The target is a HotDog ACOT-type domain-containing protein from Methylobacterium.

Target sequence (its residues carry no prefix): MSQMDLAGGTFVAQRAQGRVVTVSIDAMRFLRPISVGDEVSCYCTLHEEGETSLAVKVEIWVRERSGRNPEKVTEGVLTSVALDDDGKPRSLRGINQS

Starting antibody Fv (heavy chain H: and light chain L:, each numbered sequentially): VH: EVQLVESGGGLVQPGGSLRLSCAASGFTDDKGTIHWVRQAPGKGLEWVGLIYLLVGYPIYDPKFQDRATISADNSKNTAYLQMNSLRAEDTAVYYCARELSFGPDYWGQGTLVTVSS VL: DIQMTQSPSSLSASVGDRVTITCRASRDIDGFLNWYQQKPGKAPKVLIYYADILYEGVPSRFSGSGSGTDYTLTISSLQPEDFATYYCLQHYKKPRTFGQGTKVEIK

Predicted complex (target, then binder):
């Protein structure tokens, strides 16, 4: 869960060019457990973009130390809201877009 | 354990306003989403909008956006729906529903709003 | 907006029958679909979320299936308490949209 929040948060913060906060997690699926020592990769794709919100699909993939092909182990959709310096919702397109 | 109770319904004249409350009780963590959904007599369910409780940010079906306001007061565990410029077709039972994940899963029993001259 | 079309609009069945209700989305919704049961004068109750996951406390005679645009709710052996109206809901994109409902009546 924390890796999904970090990966999704980084993706969204770069696209929003500023502060964001995760407000919702939808369709979370835990397909397989992750073992200590697994190589973990996070993939983020844009799911939905609103005026102030972004939803990002996050997939977690792992490769076991045995060298097998990577497998998807977790997925979900994280929705974030862009914030201004006062911590209030702001338009993704900057202050002149509201 | 978790309960949602809508209130504020009743008879309203055309052109008037409604202000509905959705009070949550039981265990809450101040996270999640509250949906407003309505159902006209003999008709299906119609989504009005939602609010993300963490930051008080609402999203509406565009058909309501110009006359609806969804808000929340987390200190009271209560969400609100205000609608203005009411018409006869706004007559419906108004439900609130809470979503933690995977869409709305806890529904209140609804409050009836009748718009009649 | 994503349109959700349920079939049939109504059906009559006997206790013990297997009942199948379908919901078709106007575009791929990637399993972001819930099923709800509503009895007259009552609020909807969730039965199935994310297409095929049974909500806690819902009898195992209810099941969901489907992917992409086509989804199905099945009641394996209809019981007297199952006579109700059933709705699907997509939560893939906003606005959220419901199917028009399927009324299941006693024959």
């Amino acid at each position: 869960m924390s890796q999904m929040d970090l990966a999704g948060g980084t993706f969204v913060a770069q696209r929003a060019q500023g502060r964001v906060v995760t407000v919702s997690i939808d369709a979370m699926r835990f397909l397989r457990p992750i073992s200590v020592g697994d190589e973990v990769s996070c993939y983020c794709t844009l799911h939905e973009e609103g005026e102030t919100s972004l939803a990002v699909k996050v997939e977690i993939w792992v490769r076991e130390r045995s060298g097998r092909n990577p497998e998807k182990v977790t997925e979900g959709v994280l929705t974030s809201v862009a914030l201004d310096d006062d911590g209030k919702p702001r338009s993704l397109r900057g202050i002149n877009q509201s | 354990e978790v309960q949602l109770v809508e209130s504020g319904g009743g008879l309203v004249q055309p052109g008037g306003s409604l202000r509905l409350s959705c009070a949550a009780s039981g265990f809450t963590d101040d996270k999640g989403t509250i949906h407003w959904v309505r159902q006209a007599p003999g008709k299906g369910l119609e989504w009005v909008g939602l609010i993300y409780l963490l930051v008080g940010y609402p999203i509406y079906d565009p058909k309501f956006q110009d006359r609806a306001t969804i808000s929340a007061d987390n200190s009271k565990n209560t969400a609100y729906l205000q609608m203005n410029s009411l018409r006869a077709e706004d007559t419906a039972v108004y439900y609130c529903a809470r979503e933690l994940s995977f869409g709305p899963d806890y529904w209140g029993q609804g409050t009836l709003v009748t718009v009649s001259s | 907006d994503i349109q959700m079309t349920q079939s049939p609009s109504s059906l009559s069945a006997s206790v013990g029958d297997r009942v199948t209700i379908t919901c078709r989305a106007s575009r791929d919704i990637d399993g972001f679909l819930n099923w709800y049961q509503q009895k007259p004068g009552k609020a909807p109750k969730v039965l199935i979320y994310y297409a095929d996951i049974l909500y806690e406390g819902v009898p195992s005679r209810f099941s969901g299936s489907g992917s992409g645009t086509d989804y199905t709710l099945t009641i394996s052996s209809l019981q007297p308490e199952d006579f109700a109206t059933y709705y699907c809901l997509q939560h893939y994109k906003k606005p959220r949209t419901f199917g028009q409902g399927t009324k299941v009546e006693i024959k």

All structures and binding effects here are computed predictions, not experimental findings.

## Mutant 1

H:Gly32 in CDR-H1 grazes Val23. In CDR-H2, H:Tyr57 hydrogen-bonds to Thr52 and packs against Thr52, Val81 and Pro89, while H:Ile59 brushes Ser53. What is the expected affinity change with H:G32R, H:Y57W and H:I59T?

A large decrease, so the starting design remains the parent sequence. No reliable pose emerges. The bulkier arginine or tryptophan may crowd the target, but the swaps cannot be judged separately.

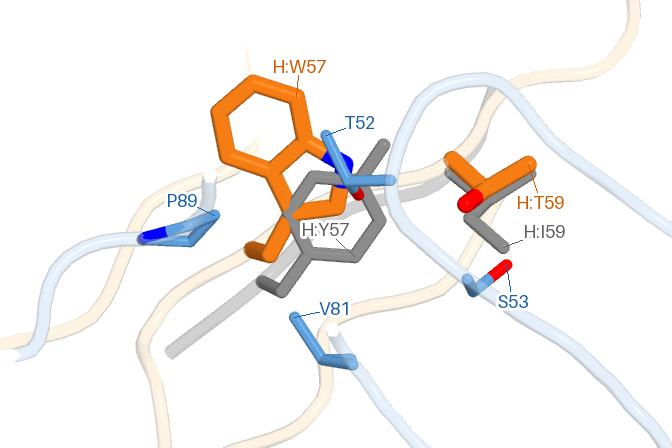
H:Y57W and H:I59T near Thr52, Ser53, Val81 and Pro89, with old side chains gray, new ones orange and target residues blue. Each close-up shows one of several predicted models, with close polar atoms joined by dashes; the discussion ignores those that don't recur across predictions.

## Mutant 2

H:Lys31 (CDR-H1) and H:Pro104 (CDR-H3) make no lasting target contact. L:Lys93 (CDR-L3) hydrogen-bonds to the His47 backbone and lies against Glu48. What do H:K31F, H:P104L and L:K93R do to the interaction?

They are predicted to tighten it, and all three enter the parent sequence. H:Phe31 covers Thr22, Val23, Ser24 and Ile25, L:Arg93 keeps the lysine's contacts, and H:Leu104 stays off the target. H:Gly32 gains a backbone hydrogen bond with Val23 and L:Asp52 a salt bridge with Arg29, although H:Phe102 loses some packing. Burying a ring against the strand is a plausible explanation, but no mutant isolates it.

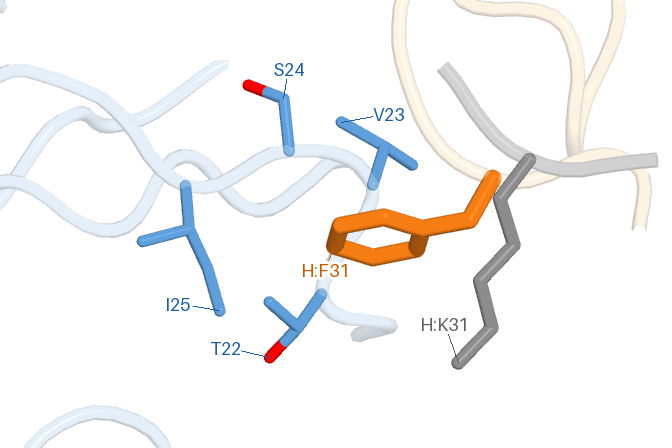
H:K31F beside Thr22, Val23, Ser24 and Ile25.

## Mutant 3

H:Val55 (CDR-H2) packs against Val23, Val81 and Pro89, and H:Ser101 (CDR-H3) skims Ile25 through Met28. L:Lys94 (CDR-L3) holds Glu48 by a salt bridge and a backbone hydrogen bond. I need a binder at least as good as the parent sequence. Does the mutant with H:V55F, H:S101F and L:K94H qualify?

No, it is predicted to fall far short and is dropped. It has no dependable pose. A ring may overfill the valine's space, and histidine, mostly neutral, is a poor partner for glutamate.

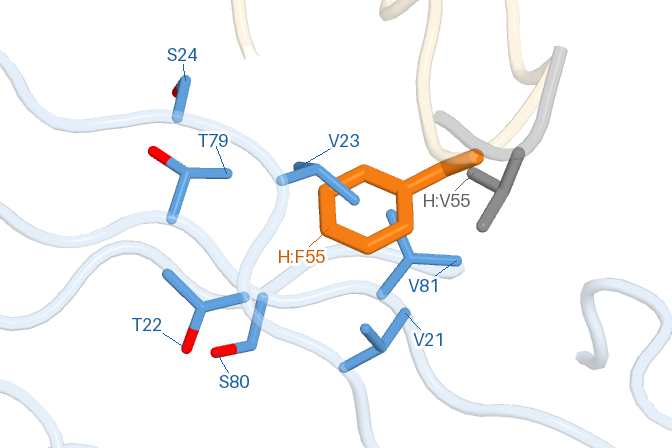
H:V55F laid onto the parent's pose, near Val23, Thr79 and Val81.

## Mutant 4

H:Tyr52 in CDR-H2 rests on Val23, Ser24 and Thr79. How is affinity expected to change with H:Y52V alone?

It drops sharply, and the parent sequence stands. The model finds no convincing pose. Valine is hydrophobic but short, so this site probably needs the ring's reach and broad face.

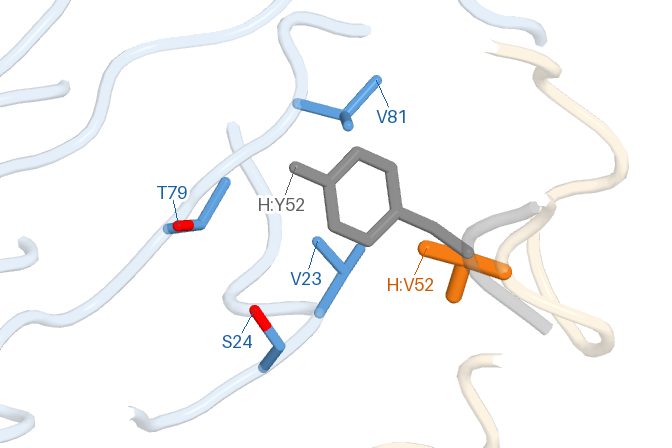
H:Y52V laid onto the parent's pose, near Val23, Ser24, Thr79 and Val81.

## Mutant 5

H:Glu99 in CDR-H3 sits close to the like-charged Asp26. Say what H:E99K does to the interaction.

Nothing notable: predicted binding holds, and the swap is not kept. The lysine only grazes Asp26. H:Phe102 and L:Tyr50 gain packing on Met28, while L:His91 loses its hydrogen bond to Asp26. Reversing the charge should relieve repulsion, but no salt bridge forms, and the gains and losses may cancel.

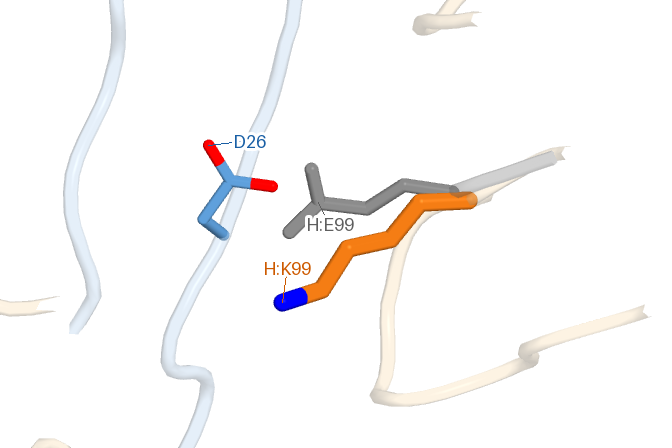
H:E99K near Asp26.

## Mutant 6

H:Asp105 in CDR-H3 has no stable contact with the target. Is the H:D105E mutant at least as good as the parent sequence?

Yes, it surpasses it in predicted binding and becomes the new parent sequence. The glutamate makes no stable contact either, so the contacts do not explain the gain.

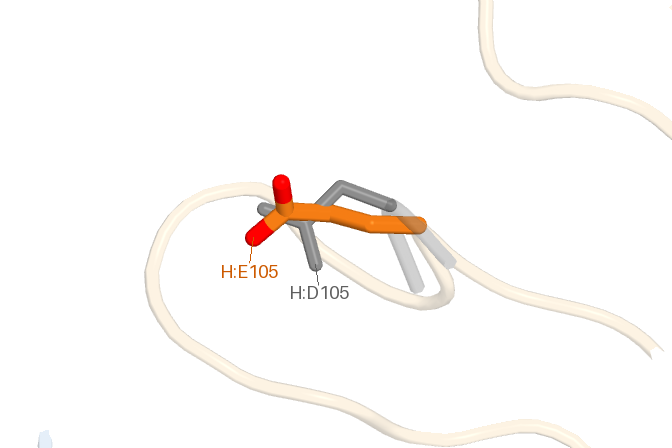
H:D105E, with no target residue close enough to draw.

## Mutant 7

In CDR-L1, L:Asp30 forms a salt bridge with Lys57, and L:Phe32 packs against Ala27, His47 and Val77. L:Arg93 bonds to the His47 backbone and leans on Glu48. What affinity change is expected from L:D30Q, L:F32A and L:R93S?

A large decrease, and none is kept. The glutamine and alanine lose hold of the target, and the serine merely brushes Glu48. L:Arg96 gains a salt bridge with Asp26, but that apparently cannot repay the combined loss of charge pairing and packing.

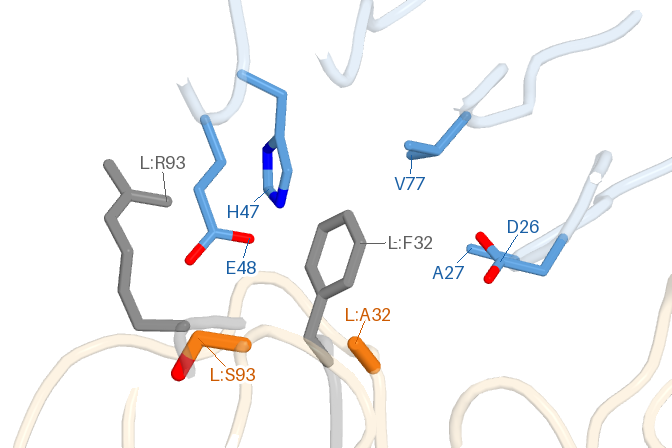
L:F32A and L:R93S near Asp26, Ala27, His47, Glu48 and Val77.

## Mutant 8

H:Tyr52 lies on Val23, Ser24 and Thr79, H:Leu100 (CDR-H3) grazes Ile25, and L:Arg93 engages His47 and Glu48. What do H:Y52R, H:L100I and L:R93I do to the interaction?

They are predicted to loosen it greatly and are discarded. No trustworthy pose is found. Losing H:Tyr52 is the leading suspect, given mutant 4: arginine has length, but brings charge to a largely nonpolar patch.

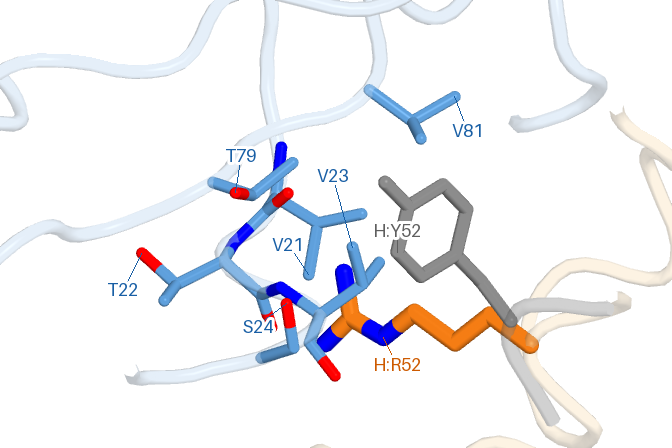
H:Y52R laid onto the parent's pose, near Val23, Ser24, Thr79 and Val81.

## Mutant 9

H:Leu100 brushes Ile25. The framework residue L:Tyr49 packs on Ala27 and hydrogen-bonds to the Ala27 and Met28 backbones. L:Tyr92 (CDR-L3) packs on His47 and bonds to it through its own backbone. Do H:L100Y, L:Y49M and L:Y92D give a binder that at least matches the parent sequence?

No, the prediction falls far below it, and the parent stays. H:Tyr100 still only brushes Ile25, and L:Met49 loses contact. L:Asp92 keeps the backbone bond and trades packing for another hydrogen bond to His47. The L:Asp52 salt bridge with Arg29 also disappears. New polar contacts seem a poor substitute for the lost aromatic ones.

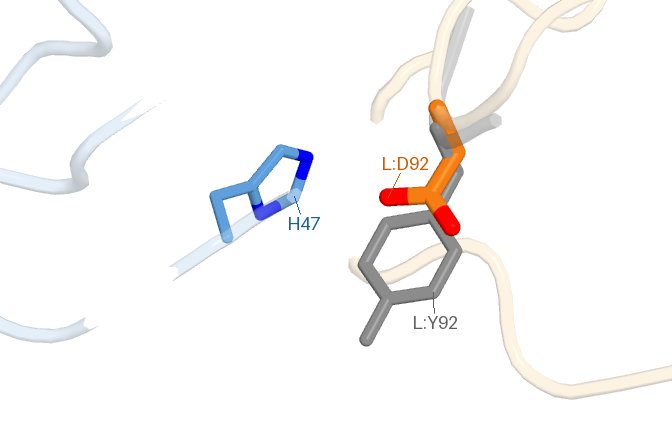
L:Y92D beside His47.

## Mutant 10

H:Gly32 makes a backbone-to-backbone hydrogen bond with Val23. What is the expected affinity change for H:G32K?

A decrease, so glycine stays. The bond disappears, and the lysine scarcely reaches Val23. Glycine probably lets the loop approach the strand closely, which also fits the result for arginine in mutant 1.

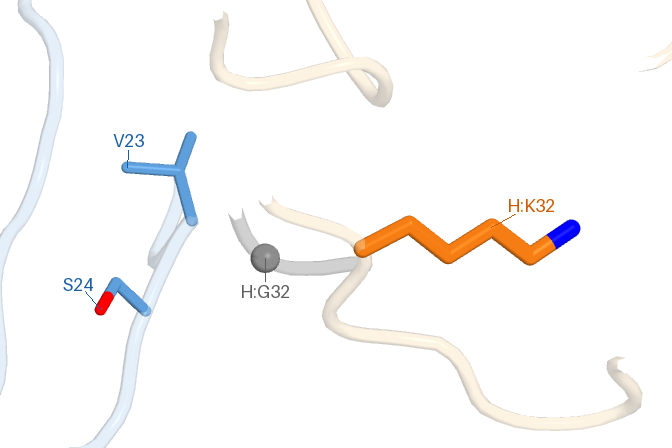
H:G32K near Val23 and Ser24.

## Mutant 11

H:Tyr57 bonds to Thr52 and packs on Thr52 and Pro89. H:Glu99 sits near Asp26, and L:Phe32 lies against Ala27, His47 and Val77. Say what H:Y57L, H:E99N and L:F32L do to the interaction.

They tighten it in the prediction, and all three join the parent sequence. H:Leu57 packs on Val81, L:Leu32 retains Val77, and H:Asn99 hydrogen-bonds to the Asp26 backbone. H:Ser101 gains a backbone bond with Met28, while L:Tyr49 and L:Tyr50 lose hydrogen bonds. Replacing repulsion with a hydrogen bond may help, since lysine removed the like charge without bonding or benefit. The credit nevertheless belongs to the set.

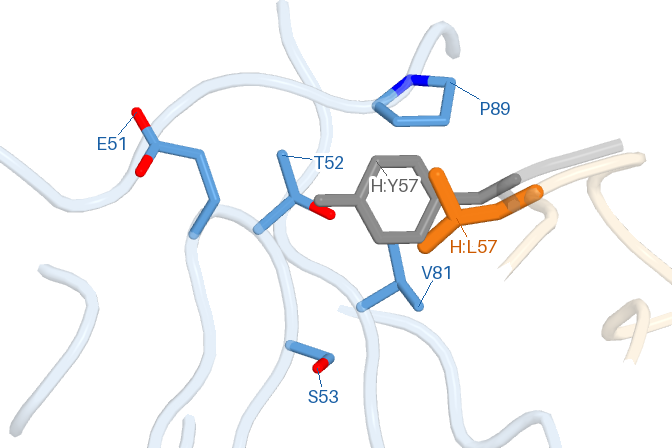
H:Y57L near Thr52, Val81 and Pro89.

## Mutant 12

H:Gly103 (CDR-H3) grazes Asp26, and L:Tyr49 now only grazes Met28. L:Arg93 bonds to the His47 backbone and packs on Glu48. Does the mutant with H:G103Q, L:Y49H and L:R93F meet the standard of the parent sequence?

Yes, it is predicted to match it, though it is not adopted. H:Gln103 is off the target, L:His49 grazes Met28, and L:Phe93 keeps the packing but not the bond. H:Asn99 and H:Ser101 lose their hydrogen bonds, perhaps offset by H:Phe102 packing on Ile25 and Ala27. A positive charge at L:93 appears dispensable here.

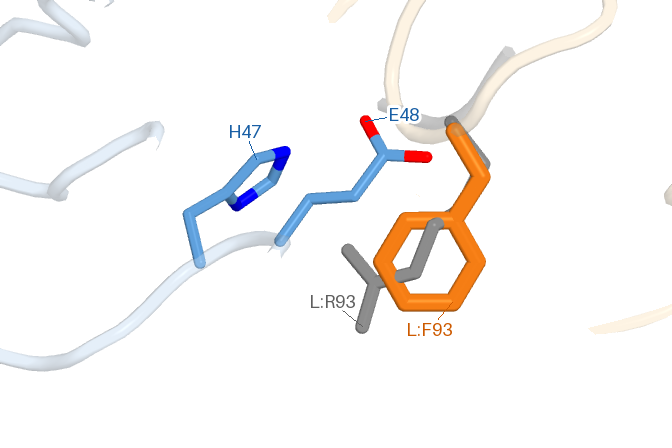
L:R93F beside His47 and Glu48.

## Mutant 13

H:Leu54 (CDR-H2) packs on Val23, while H:Leu100 and L:Tyr49 lightly touch Ile25 and Met28, respectively. How should affinity change with H:L54Y, H:L100K and L:Y49K?

It is expected to decrease, and the swaps are set aside. H:Tyr54 packs on Val21 instead, H:Lys100 skims Ile25, and L:Lys49 loses contact. CDR-H3 gains some backbone bonds but loses the H:Asn99 bond and its packing on Met28, and L:Leu32 leaves Val77. Disturbed hydrophobic packing may be the cost.

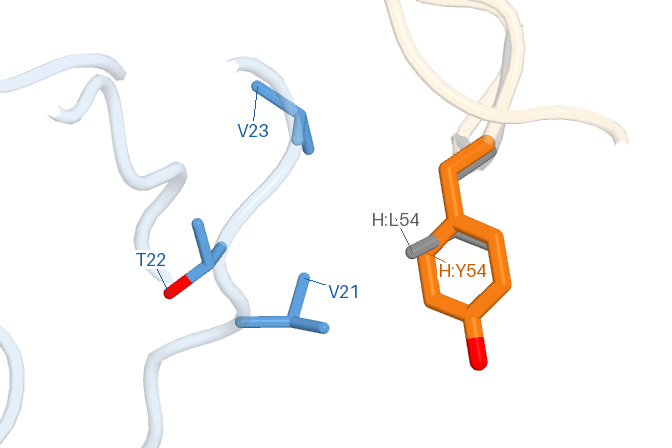
H:L54Y near Val21, Thr22 and Val23.

## Mutant 14

H:Asn99 bonds to the Asp26 backbone, and H:Phe102 (CDR-H3) packs on Met28 and Phe30. L:Tyr50 (CDR-L2) spans Ala27, Met28, Arg29 and Glu75. What do H:N99L, H:F102L and L:Y50H do to the interaction?

They are predicted to loosen it and are not carried forward. H:Leu99 loses contact, while H:Leu102 keeps the ring's partners. L:His50 packs on and hydrogen-bonds with Ala27 and Arg29, but gives up Met28 and Glu75. Leucine's inability to replace the asparagine's bond and histidine's smaller footprint may both contribute.

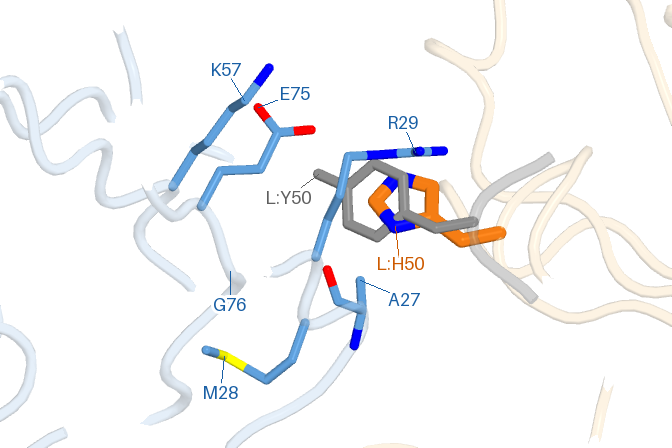
L:Y50H near Ala27, Met28, Arg29 and Glu75.

## Mutant 15

H:Phe31 covers Thr22 through Ile25, H:Ser101 shares a backbone bond with Met28, and L:Lys94 grips Glu48. I want to lose nothing against the parent sequence. Do H:F31Y, H:S101Y and L:K94Y clear that bar?

No, predicted binding falls short, and the parent is retained. H:Tyr31 packs only on Val23 and Ile25. H:Tyr101 keeps the backbone bond and adds packing on Ile25, but L:Tyr94 loses both the salt bridge and the backbone bond to Glu48. That loss is a plausible cause, consistent with mutant 3, though both mutants also put a ring at H:101.

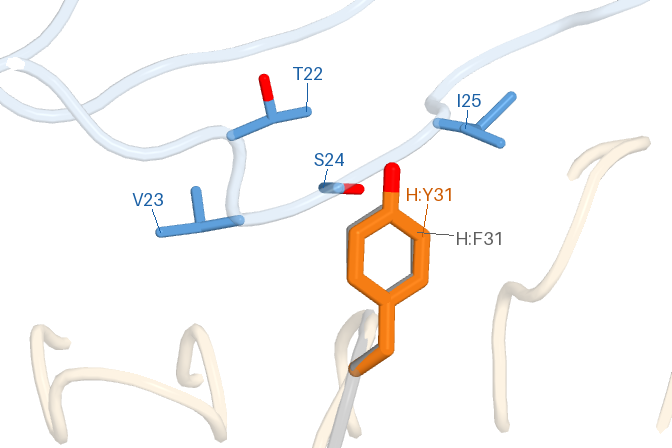
H:F31Y beside Thr22, Val23, Ser24 and Ile25.

## Mutant 16

H:Leu100 makes only glancing contact with Ile25. What is the expected affinity change for H:L100Q?

None to speak of, and leucine stays. Glutamine touches Ile25 just as lightly. The position appears tolerant, suggesting that the declines in mutants 8, 9 and 13 owe more to their other swaps.

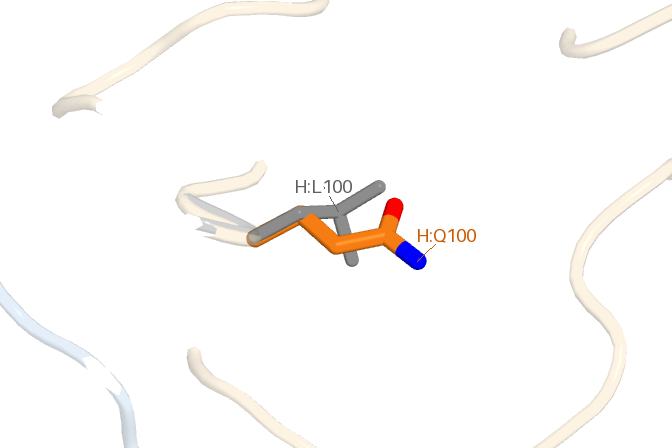
H:L100Q, with no target residue close enough to draw.

## Mutant 17

H:Tyr52 packs on Val23, Ser24 and Thr79, L:Ile53 (CDR-L2) on Arg29, and L:Tyr92 on His47, to which its backbone also bonds. Say what H:Y52N, L:I53L and L:Y92G do to the interaction.

They loosen it greatly in the prediction, and none is kept. H:Asn52 packs on Val23 and bonds to its backbone but abandons Ser24 and Thr79. L:Leu53 still meets Arg29, and L:Gly92 retains only the backbone bond. Nearby contacts rearrange, with H:Phe31 losing Val23 and Ser24 and H:Gly32 losing its bond. As in mutant 4, removing the H:Tyr52 ring probably unsettles this region.

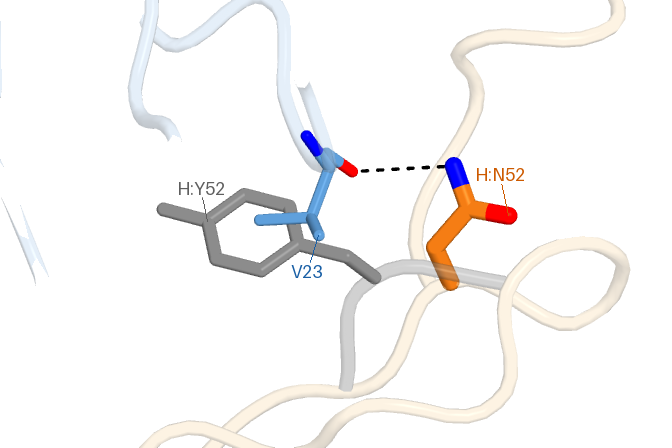
H:Y52N near Val23, with the old binder laid onto the new pose.

## What the target wants

The best design is mutant 11, which carries H:K31F, H:Y57L, H:E99N, H:P104L, H:D105E, L:F32L and L:K93R. It is predicted to bind far better than the start, with moderate confidence in the modelled interface.

Final sequence: VH: EVQLVESGGGLVQPGGSLRLSCAASGFTDDFGTIHWVRQAPGKGLEWVGLIYLLVGLPIYDPKFQDRATISADNSKNTAYLQMNSLRAEDTAVYYCARNLSFGLEYWGQGTLVTVSS VL: DIQMTQSPSSLSASVGDRVTITCRASRDIDGLLNWYQQKPGKAPKVLIYYADILYEGVPSRFSGSGSGTDYTLTISSLQPEDFATYYCLQHYRKPRTFGQGTKVEIK

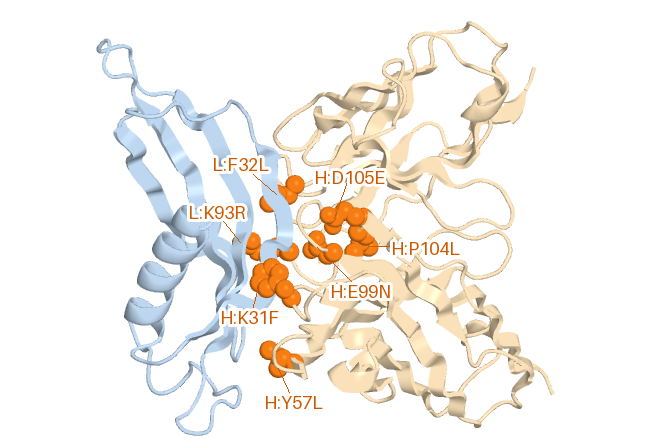
The final complex, with the target pale blue, the binder pale orange and side chains that differ from the start shown as orange spheres.

The predictions favor hydrophobic cover for the target strand around Val23 and for neighboring Thr79 and Val81. H:Phe31 and H:Tyr52 supply rings, H:Leu54, H:Val55 and H:Leu57 supply aliphatic packing, and glycine at H:32 allows a backbone bond. The evidence is firmest for H:Tyr52 and H:Gly32, each tested alone.

Along Asp26 to Phe30, the favored design uses a neutral hydrogen-bonding side chain at H:99, a backbone bond from H:Ser101, and packing from H:Phe102 and L:Tyr50. The light chain adds leucine against Val77, a ring at L:92 against His47, and complementary charges: L:Asp30 with Lys57, L:Asp52 with Arg29 and L:Lys94 with Glu48. These preferences rest on modelled contacts and combined swaps, so they are less certain.

The predictions argue against removing the H:52 ring or putting a long side chain at H:32 and, more tentatively, against enlarging H:55, stripping the L:92 ring or breaking the salt bridges. H:100 offers some freedom, and reversing the charge at H:99 brings no predicted gain by itself.